An arginine stands on the surface of this target, an FHA domain-containing protein from Cyanobacteriota, offering a positive charge near a patch of leucine and valine side chains and several serine-bearing loops. A 93-residue minibinder meets this surface mainly with its strands. Every structure and outcome here comes from computational prediction, and none has been confirmed by experiment.

Target sequence: MMSNLPPSTASSSSPLHFLQQHPLLLDALLMNCNYDLDEVTRLIQPALAASDRCQRTPYYIQAVAVGNTHFLMTNAATVQATEITPQPSTWLVGRSPACAITIVNRLVSRCHAVIGYQTTYGFYIADLSSSNGTRVNHRRLVPSERCSLQDGDLLQLGGLKLEFFLVSQVRQLAAIDETTCY

Starting binder: MSSNELKKVTLDFDGEELTLYRKSKEQKETLQELFKEGDNVTIEVDGLELKGKIKASAKNGIVFEAEKDGKDYIGHLFLDDDLVSVDIFDITD

Computed backbone of the complex, before any changes:
């Protein structure tokens, strides 16, 4: 326990600075956290240190789910925050600039895979008939197959390896058994 | 895919038409048998009509590519347990 360092605020961007660069995401997160900015900041803090979680690869794709707000982050490409309601949301992954996650790697197809979210299923990945295939924990996916994603899964997009991380917390859900009186 | 919505997807190839609004146990193998890589297909969903080609087919789904009005699309149709799910992405350069 104490062999681990305290959460490092010096090694990553300030949560407030990150949130200021993504005002629509900030608004959605505030709504999901009962407008408690300290809680939004605390929730985002681990997401900003995702590269420190990498153990097997230098790259990650991290999904963040807070209530009905979902978005992806990555150090392998530029990621835009995406907010969803009860409807599923999907992110195209590949070399094409049309992808939500654009990965500049010659072993990755232009439209390689889709990562999506469904309220009752969670996060998943499906291969879009990529040239070099998609693997989750060393198992090659059948094209079009949806494979559930769990925190710490190893993804292989062709020859590119990355780790999948999941930050899934909702303050209001943690208080389900409390009385609603204040 | 929608929690309370039946999605209607109409597929037309070689003059035959197939309309999907949910997964059918008797028809899931039909998708794989009906759609082979390279087949021409017309896909209509939510008022959008796309003419394209099958890029891959499997027991429970297809991947297709299409072009319309100078735009390029890739799509993924998947038969969930009870529902049809279709994702269509504009991939124009």
């Amino acid at each position: 326990m104490m062999s681990n360092l305290p959460p490092s605020t010096a090694s990553s961007s300030s949560p407030l600075h990150f949130l200021q660069q993504h005002p629509l995401l900030l608004d959605a997160l505030l709504m999901n956290c009962n407008y408690d900015l300290d809680e939004v900041t605390r929730l985002i803090q681990p997401a900003l240190a995702a590269s420190d979680r990498c153990q097997r690869t230098p790259y990650y794709i991290q999904a963040v789910a807070v209530g009905n707000t979902h978005f992806l982050m990555t150090n392998a490409a530029t990621v835009q925050a995406t907010e969803i309601t009860p409807q599923p949301s999907t992110w195209l992954v590949g070399r094409s600039p049309a992808c939500a996650i654009t990965i500049v790697n010659r072993l990755v197809s232009r439209c390689h895979a889709v990562i999506g979210y469904q309220t009752t299923y969670g996060f998943y990945i499906a291969d879009l008939s990529s040239s070099n295939g998609t693997r989750v924990n060393h198992r090659r996916l059948v094209p079009s197959e949806r494979c559930s994603l769990q925190d710490g899964d190893l993804l292989q997009l062709g020859g590119l390896k990355l780790e999948f991380f999941l930050v899934s917390q909702v303050r209001q859900l943690a208080a389900i058994d409390e009385t609603t009186c204040y | 895919m929608s929690s309370n919505e039946l999605k209607k997807v109409t597929l037309d190839f070689d003059g035959e038409e197939l309309t999907l609004y949910r997964k059918s146990k008797e028809q899931k193998e039909t998708l794989q048998e009906l759609f082979k890589e390279g087949d021409n297909v017309t896909i209509e969903v939510d008022g959008l009509e796309l003419k394209g080609k099958i890029k891959a087919s499997a027991k429970n789904g297809i991947v297709f590519e299409a072009e319309k009005d100078g735009k390029d699309y890739i799509g993924h149709l998947f038969l969930d347990d009870d529902l049809v799910s279709v994702d269509i992405f504009d991939i124009t350069d």

At the start, that arginine, Arg146, forms a salt bridge with binder Asp87, and target Arg110 pairs with binder Asp93. The binder's Val63, Ile74 and His76 gather around target Leu128, while its Phe89 lies against target Thr90, Leu92 and Val114. All edits are to the binder, and each mutant is built from and compared with the incumbent, the best design so far.

The first mutant changes Asp90 to Ser, at a strand position that only grazes target Ala98. Does binding go up, go down or stay flat?

Prediction: Down. The mutant cannot be placed on the target with confidence, and the aspartate's faint contact does not explain why.

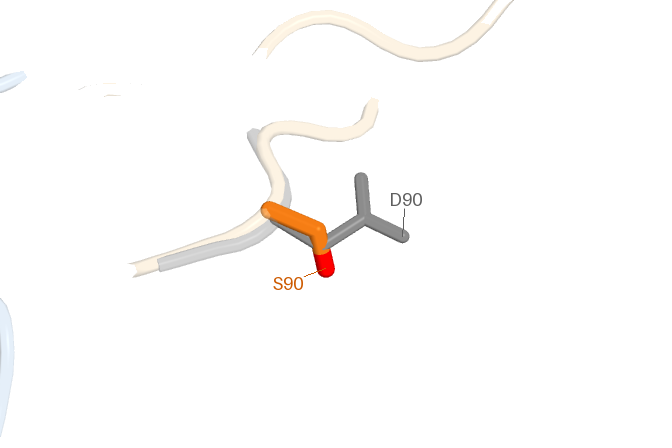
Asp90 to Ser is laid onto the earlier pose, with the old side chain gray and the new one orange; target residues, otherwise blue, are too distant to be drawn. Each close-up shows one of several predicted models, with close polar atoms joined by dashes; only those that persist from model to model count as bonds in the text.

Lys55 to Gln comes with Asp80 to Asn. The strand lysine rests against target Ser129, and the loop aspartate brushes target Gln118. Is this mutant a stronger binder than the incumbent?

Prediction: No, much weaker. No reliable pose emerges. Each edit removes a charge near the interface, which may matter, but their effects cannot be separated.

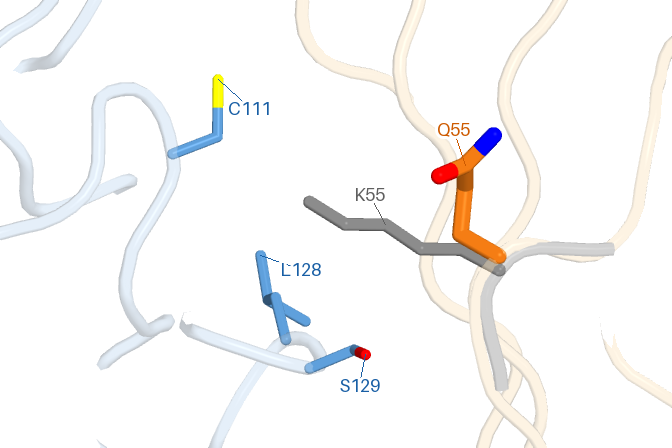
Lys55 to Gln is laid onto the earlier pose beside target Cys111, Leu128 and Ser129.

On the binder's last strand, Asp87 touches target Thr90 as well as pairing with target Arg146. Is Asp87 to His an upgrade for binding?

Prediction: Yes, a large upgrade, and this mutant becomes the incumbent. His87 keeps the Thr90 contact, the pose shifts, and binder Asp80 takes over the salt bridge to Arg146. A largely neutral ring may suit the spot beside the threonine better than a carboxylate, especially when another acid can serve the arginine.

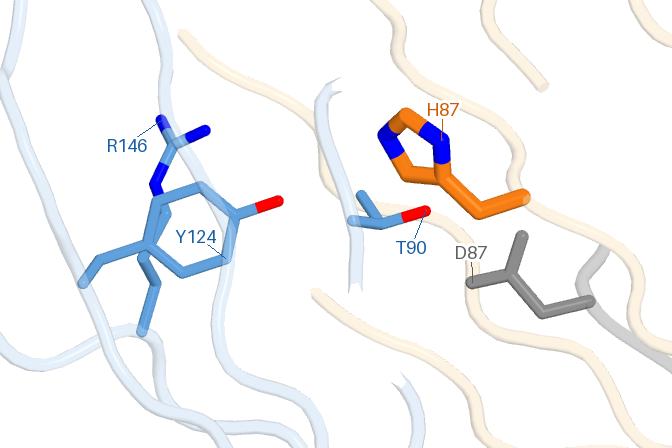
Asp87 to His is shown with target Thr90, Tyr124 and Arg146.

Asp14 sits in a binder loop with no lasting target contact. Does Asp14 to Glu give a better, worse or equivalent binder?

Prediction: Equivalent, so the incumbent stays. Glutamate also finds no steady partner, and keeping the same charge away from the interface probably changes little.

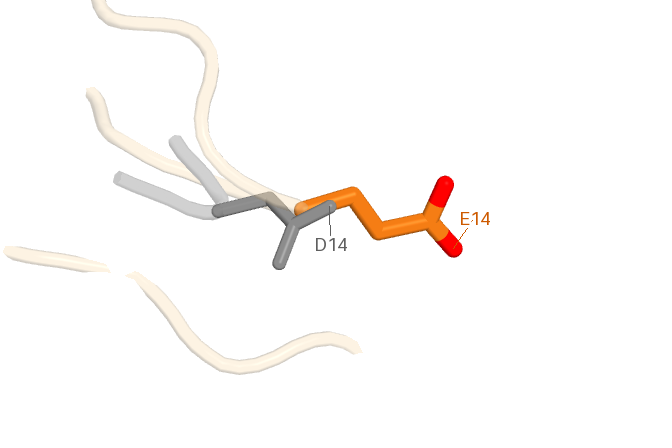
Asp14 to Glu is shown with no target residue near enough to draw.

Binder Ser57, on the fourth strand, lightly touches target Pro143. Would Ser57 to Asn make the binder better?

Prediction: Probably not; it looks worse. Asn57 holds no steady contact, and the binder shifts. Its Ala58 and Phe78 reach target Pro143 and Tyr124 respectively, while a backbone hydrogen bond to target Ser144 passes from binder Ile62 to Leu77. The larger side chain may favor a poorer seating despite these new contacts.

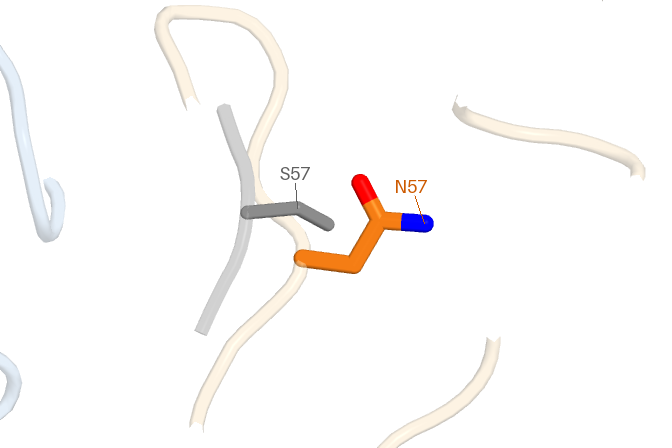
Ser57 to Asn is shown with no target residue in drawing range.

Lys23, in a binder loop, has no regular partner on the target. What happens to binding on changing Lys23 to Leu?

Prediction: Binding decreases. Leu23 gains no steady contact, although the pose moves and binder Phe78 meets target Tyr124. The contacts leave the loss unexplained.

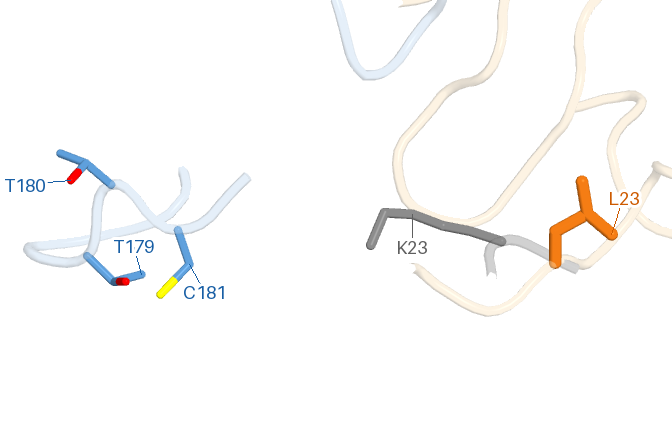
Lys23 to Leu is shown with target Thr179, Thr180 and Cys181.

His76 to Phe and Ser85 to Ala alter neighboring strands. The histidine lies against target Leu128, and the serine skims target Gln118. Is binding up, down or flat?

Prediction: Down. Phe76 touches target Val114 as well as Leu128, while Ala85 has no steady contact. As the pose shifts, binder Ala58 replaces Ile62 in a backbone hydrogen bond to target Ser144. Losing polar groups may cost more than the extra nonpolar contact returns, though either edit could be responsible.

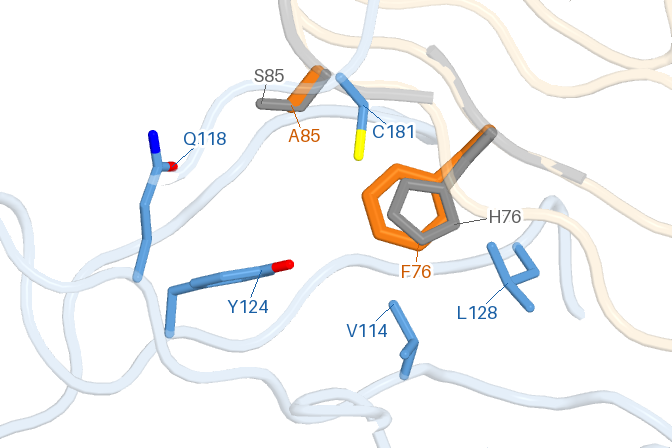
His76 to Phe and Ser85 to Ala appear with target Val114, Gln118, Tyr124, Leu128 and Cys181.

Leu18 to Ala and Leu20 to Lys both fall on the second strand, where neither leucine steadily engages the target. Does this mutant bind more strongly than the incumbent?

Prediction: No, more weakly. The new residues also stay off the target, yet the pose changes. Removing two leucines might disturb the binder's own packing.

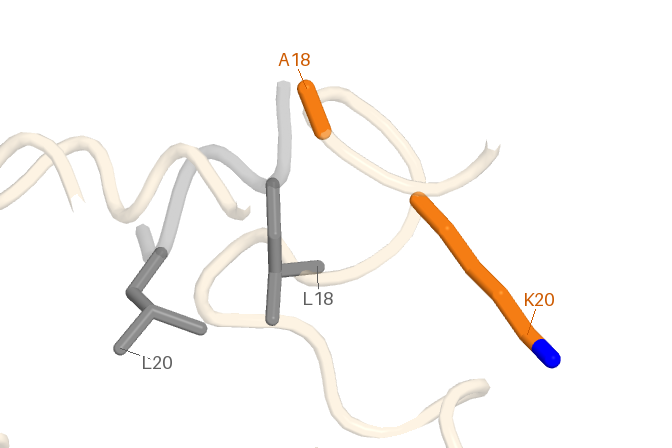
Leu18 to Ala and Leu20 to Lys are shown with the old binder laid onto the new pose and no target residue nearby.

Ser24 is a binder loop residue without a stable target contact. Is Ser24 to Met an upgrade?

Prediction: No, it is a sideways move, and it is not kept. Methionine makes no stable contact either, so its added nonpolar surface apparently goes unused.

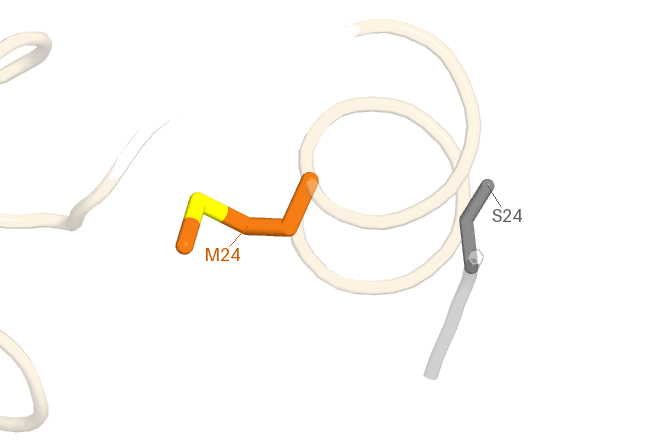
Ser24 to Met is shown with the old binder laid onto the new pose and no target residue close enough to draw.

Lys7 to Tyr is paired with Ile74 to Leu. The loop lysine has no steady target partner, whereas the strand isoleucine nestles against target Cys111 and Leu128. Is the binder better, worse or equivalent?

Prediction: Far worse, with no dependable pose. Isoleucine branches closer to the backbone than leucine and may fit both the strand and this patch better, but the tyrosine could also be at fault.

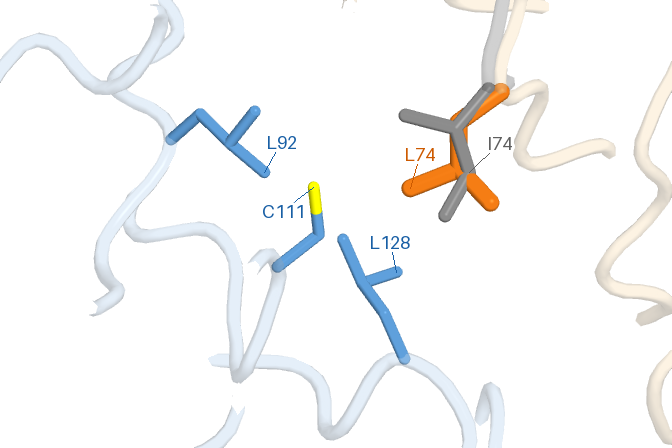
Ile74 to Leu is shown with target Leu92, Cys111 and Leu128.

Binder Phe78, on the sixth strand, leans on target Arg146. Would Phe78 to Asn improve binding?

Prediction: Probably not; it looks unchanged, and phenylalanine stays. In a shifted pose, Asn78 still lies against the arginine and adds a hydrogen bond to it, which plausibly offsets the loss of the ring.

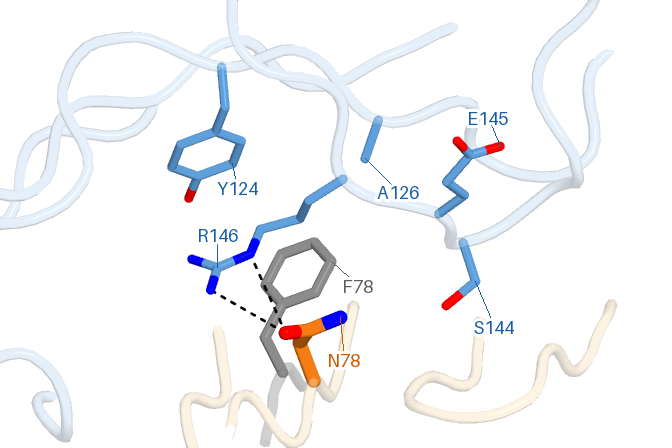
Phe78 to Asn appears with target Tyr124, Ala126, Ser144, Glu145 and Arg146.

Gln27 to Leu changes a loop residue with no lasting target contact, and His87 to Asp replaces the ring beside target Thr90. What happens to binding with both?

Prediction: Binding decreases sharply, and the pose becomes uncertain. Undoing the earlier gain at position 87 is the likely cause, although Leu27 may contribute.

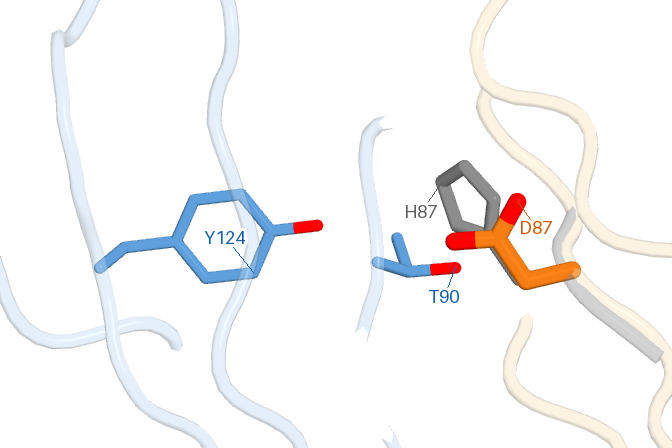
His87 to Asp is laid onto the earlier pose beside target Thr90 and Tyr124.

Ile43 to Val comes with Gly61 to Ser. The isoleucine, on the third strand, makes no steady target contact, and the glycine, on the fifth, just reaches target Ser144. Does binding go up, go down or stay flat?

Prediction: Up by a large margin, and both edits enter the incumbent. Ser61 sits against target Ser144 and hydrogen bonds to its backbone and side chain. The pose shifts: binder Ile62 loses its backbone bond to Ser144, binder Lys55 gains one to target Ser129, and binder Phe78 reaches target Gln118 and Tyr124. A small hydroxyl anchoring the target loop is a plausible explanation, but neither edit is tested alone.

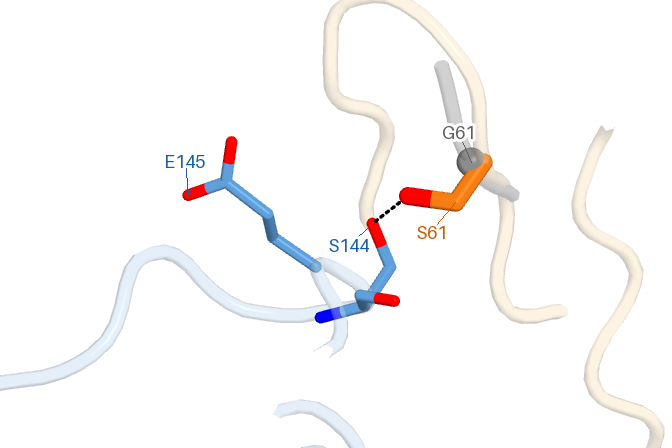
Gly61 to Ser is shown with target Ser144 and Glu145.

Ala56 to Ser and Ser85 to Gln change two strand residues. The alanine rests on target Pro143, and the serine now hydrogen bonds to target Gln118. Is this a stronger binder than the incumbent?

Prediction: No, much weaker. Gln85 keeps the hydrogen bond, but Ser56 only grazes target Ser129 and Pro143. Binder Lys55 loses its backbone bond to Ser129, and binder Phe78 leaves target Gln118 and Tyr124. A hydroxyl may suit the proline ring poorly, or the longer glutamine may nudge the surfaces apart.

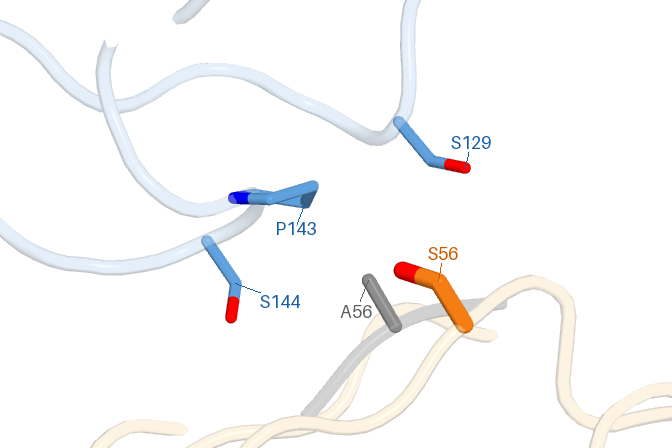
Ala56 to Ser is shown with target Ser129, Pro143 and Ser144.

Ala56 to Lys replaces that same methyl group against target Pro143, this time as a single edit. Is it an upgrade?

Prediction: No, it is a steep downgrade, and no trustworthy pose is found. A long, charged side chain probably cannot reproduce alanine's close nonpolar fit.

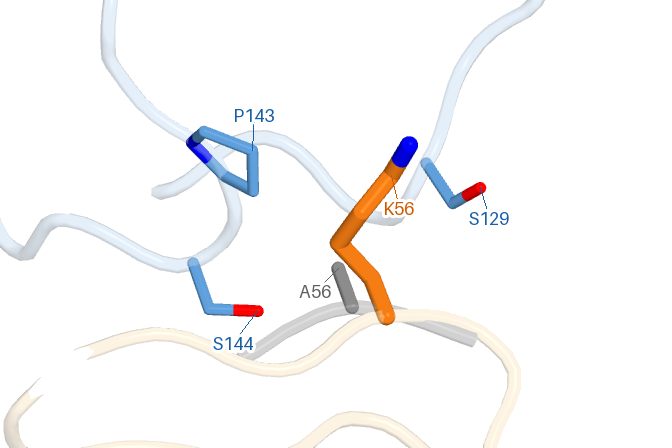
Ala56 to Lys is shown with target Ser129, Pro143 and Ser144.

The incumbent's Phe78 spans target Gln118, Tyr124 and Arg146. Does Phe78 to Pro give a better, worse or equivalent binder?

Prediction: A far worse binder. Pro78 retains only the arginine contact. Binder Ala58 and Ile62 gain contacts with target Ser144, but binder Lys55 loses its backbone bond to target Ser129. Since asparagine is tolerated here in an earlier incumbent, the damage may reflect proline's distortion of the strand as well as the missing aromatic ring.

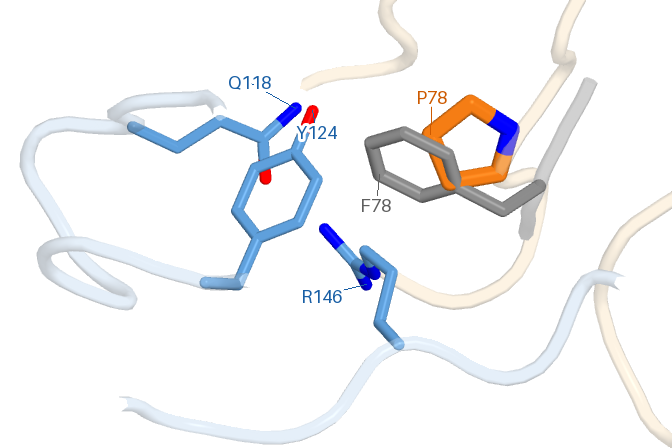
Phe78 to Pro is shown with target Gln118, Tyr124 and Arg146.

Binder Ser57 now brushes both Pro143 and Ser144 of the target. Would Ser57 to Ile make the binder better?

Prediction: Probably not; it looks much worse. Ile57 touches the same pair just as lightly. Binder Ile62 regains its backbone bond to Ser144, but binder His76 no longer packs against that serine, and binder Lys55 loses its backbone bond to target Ser129. As with asparagine, extra bulk here seems to unsettle the surrounding interface.

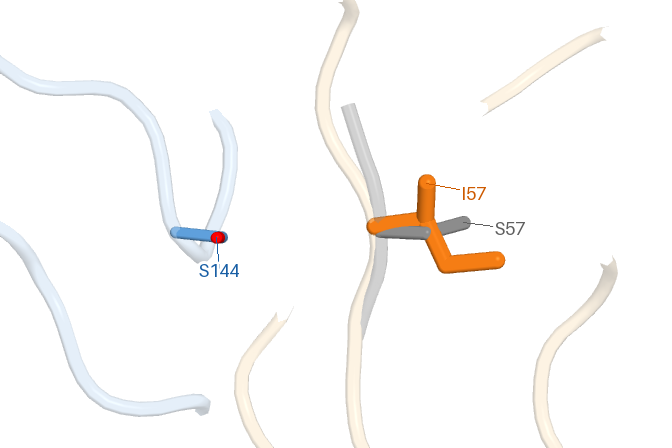
Ser57 to Ile is shown with target Ser144.

The best design overall carries Asp87 to His, Ile43 to Val and Gly61 to Ser. It is predicted to bind far better than the start, with a confidently modelled interface.

Final binder: MSSNELKKVTLDFDGEELTLYRKSKEQKETLQELFKEGDNVTVEVDGLELKGKIKASAKNSIVFEAEKDGKDYIGHLFLDDDLVSVHIFDITD

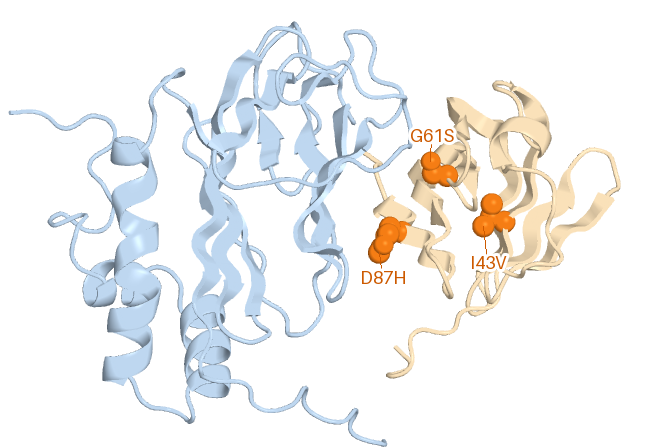
The final complex shows the target in pale blue and the binder in pale orange, with side chains that differ from the start as orange spheres.

The predictions favor a binder with a nonpolar center: Val63, Ile74 and the His76 ring around target Leu128, Phe89 across target Thr90, Leu92 and Val114, and Ile91 on target Cys111. Acidic loop residues, binder Asp80 and Asp93, pair with target Arg146 and Arg110, while position 87 prefers histidine to aspartate. Binder Phe78 covers target Gln118, Tyr124 and Arg146, and binder Ser85 hydrogen bonds to Gln118. Along target Pro143 and Ser144, the favored binder side chains are small: Ala56, Ser57 and a hydrogen-bonding Ser61. Backbone bonds from binder Ala58 to target Ser144 and from binder Lys55 to target Ser129 complete that edge.

The same predictions argue against bulk at binder positions 56 and 57, proline at 78, and assuming that residues with little target contact, such as Lys23 and Asp90, are free to change.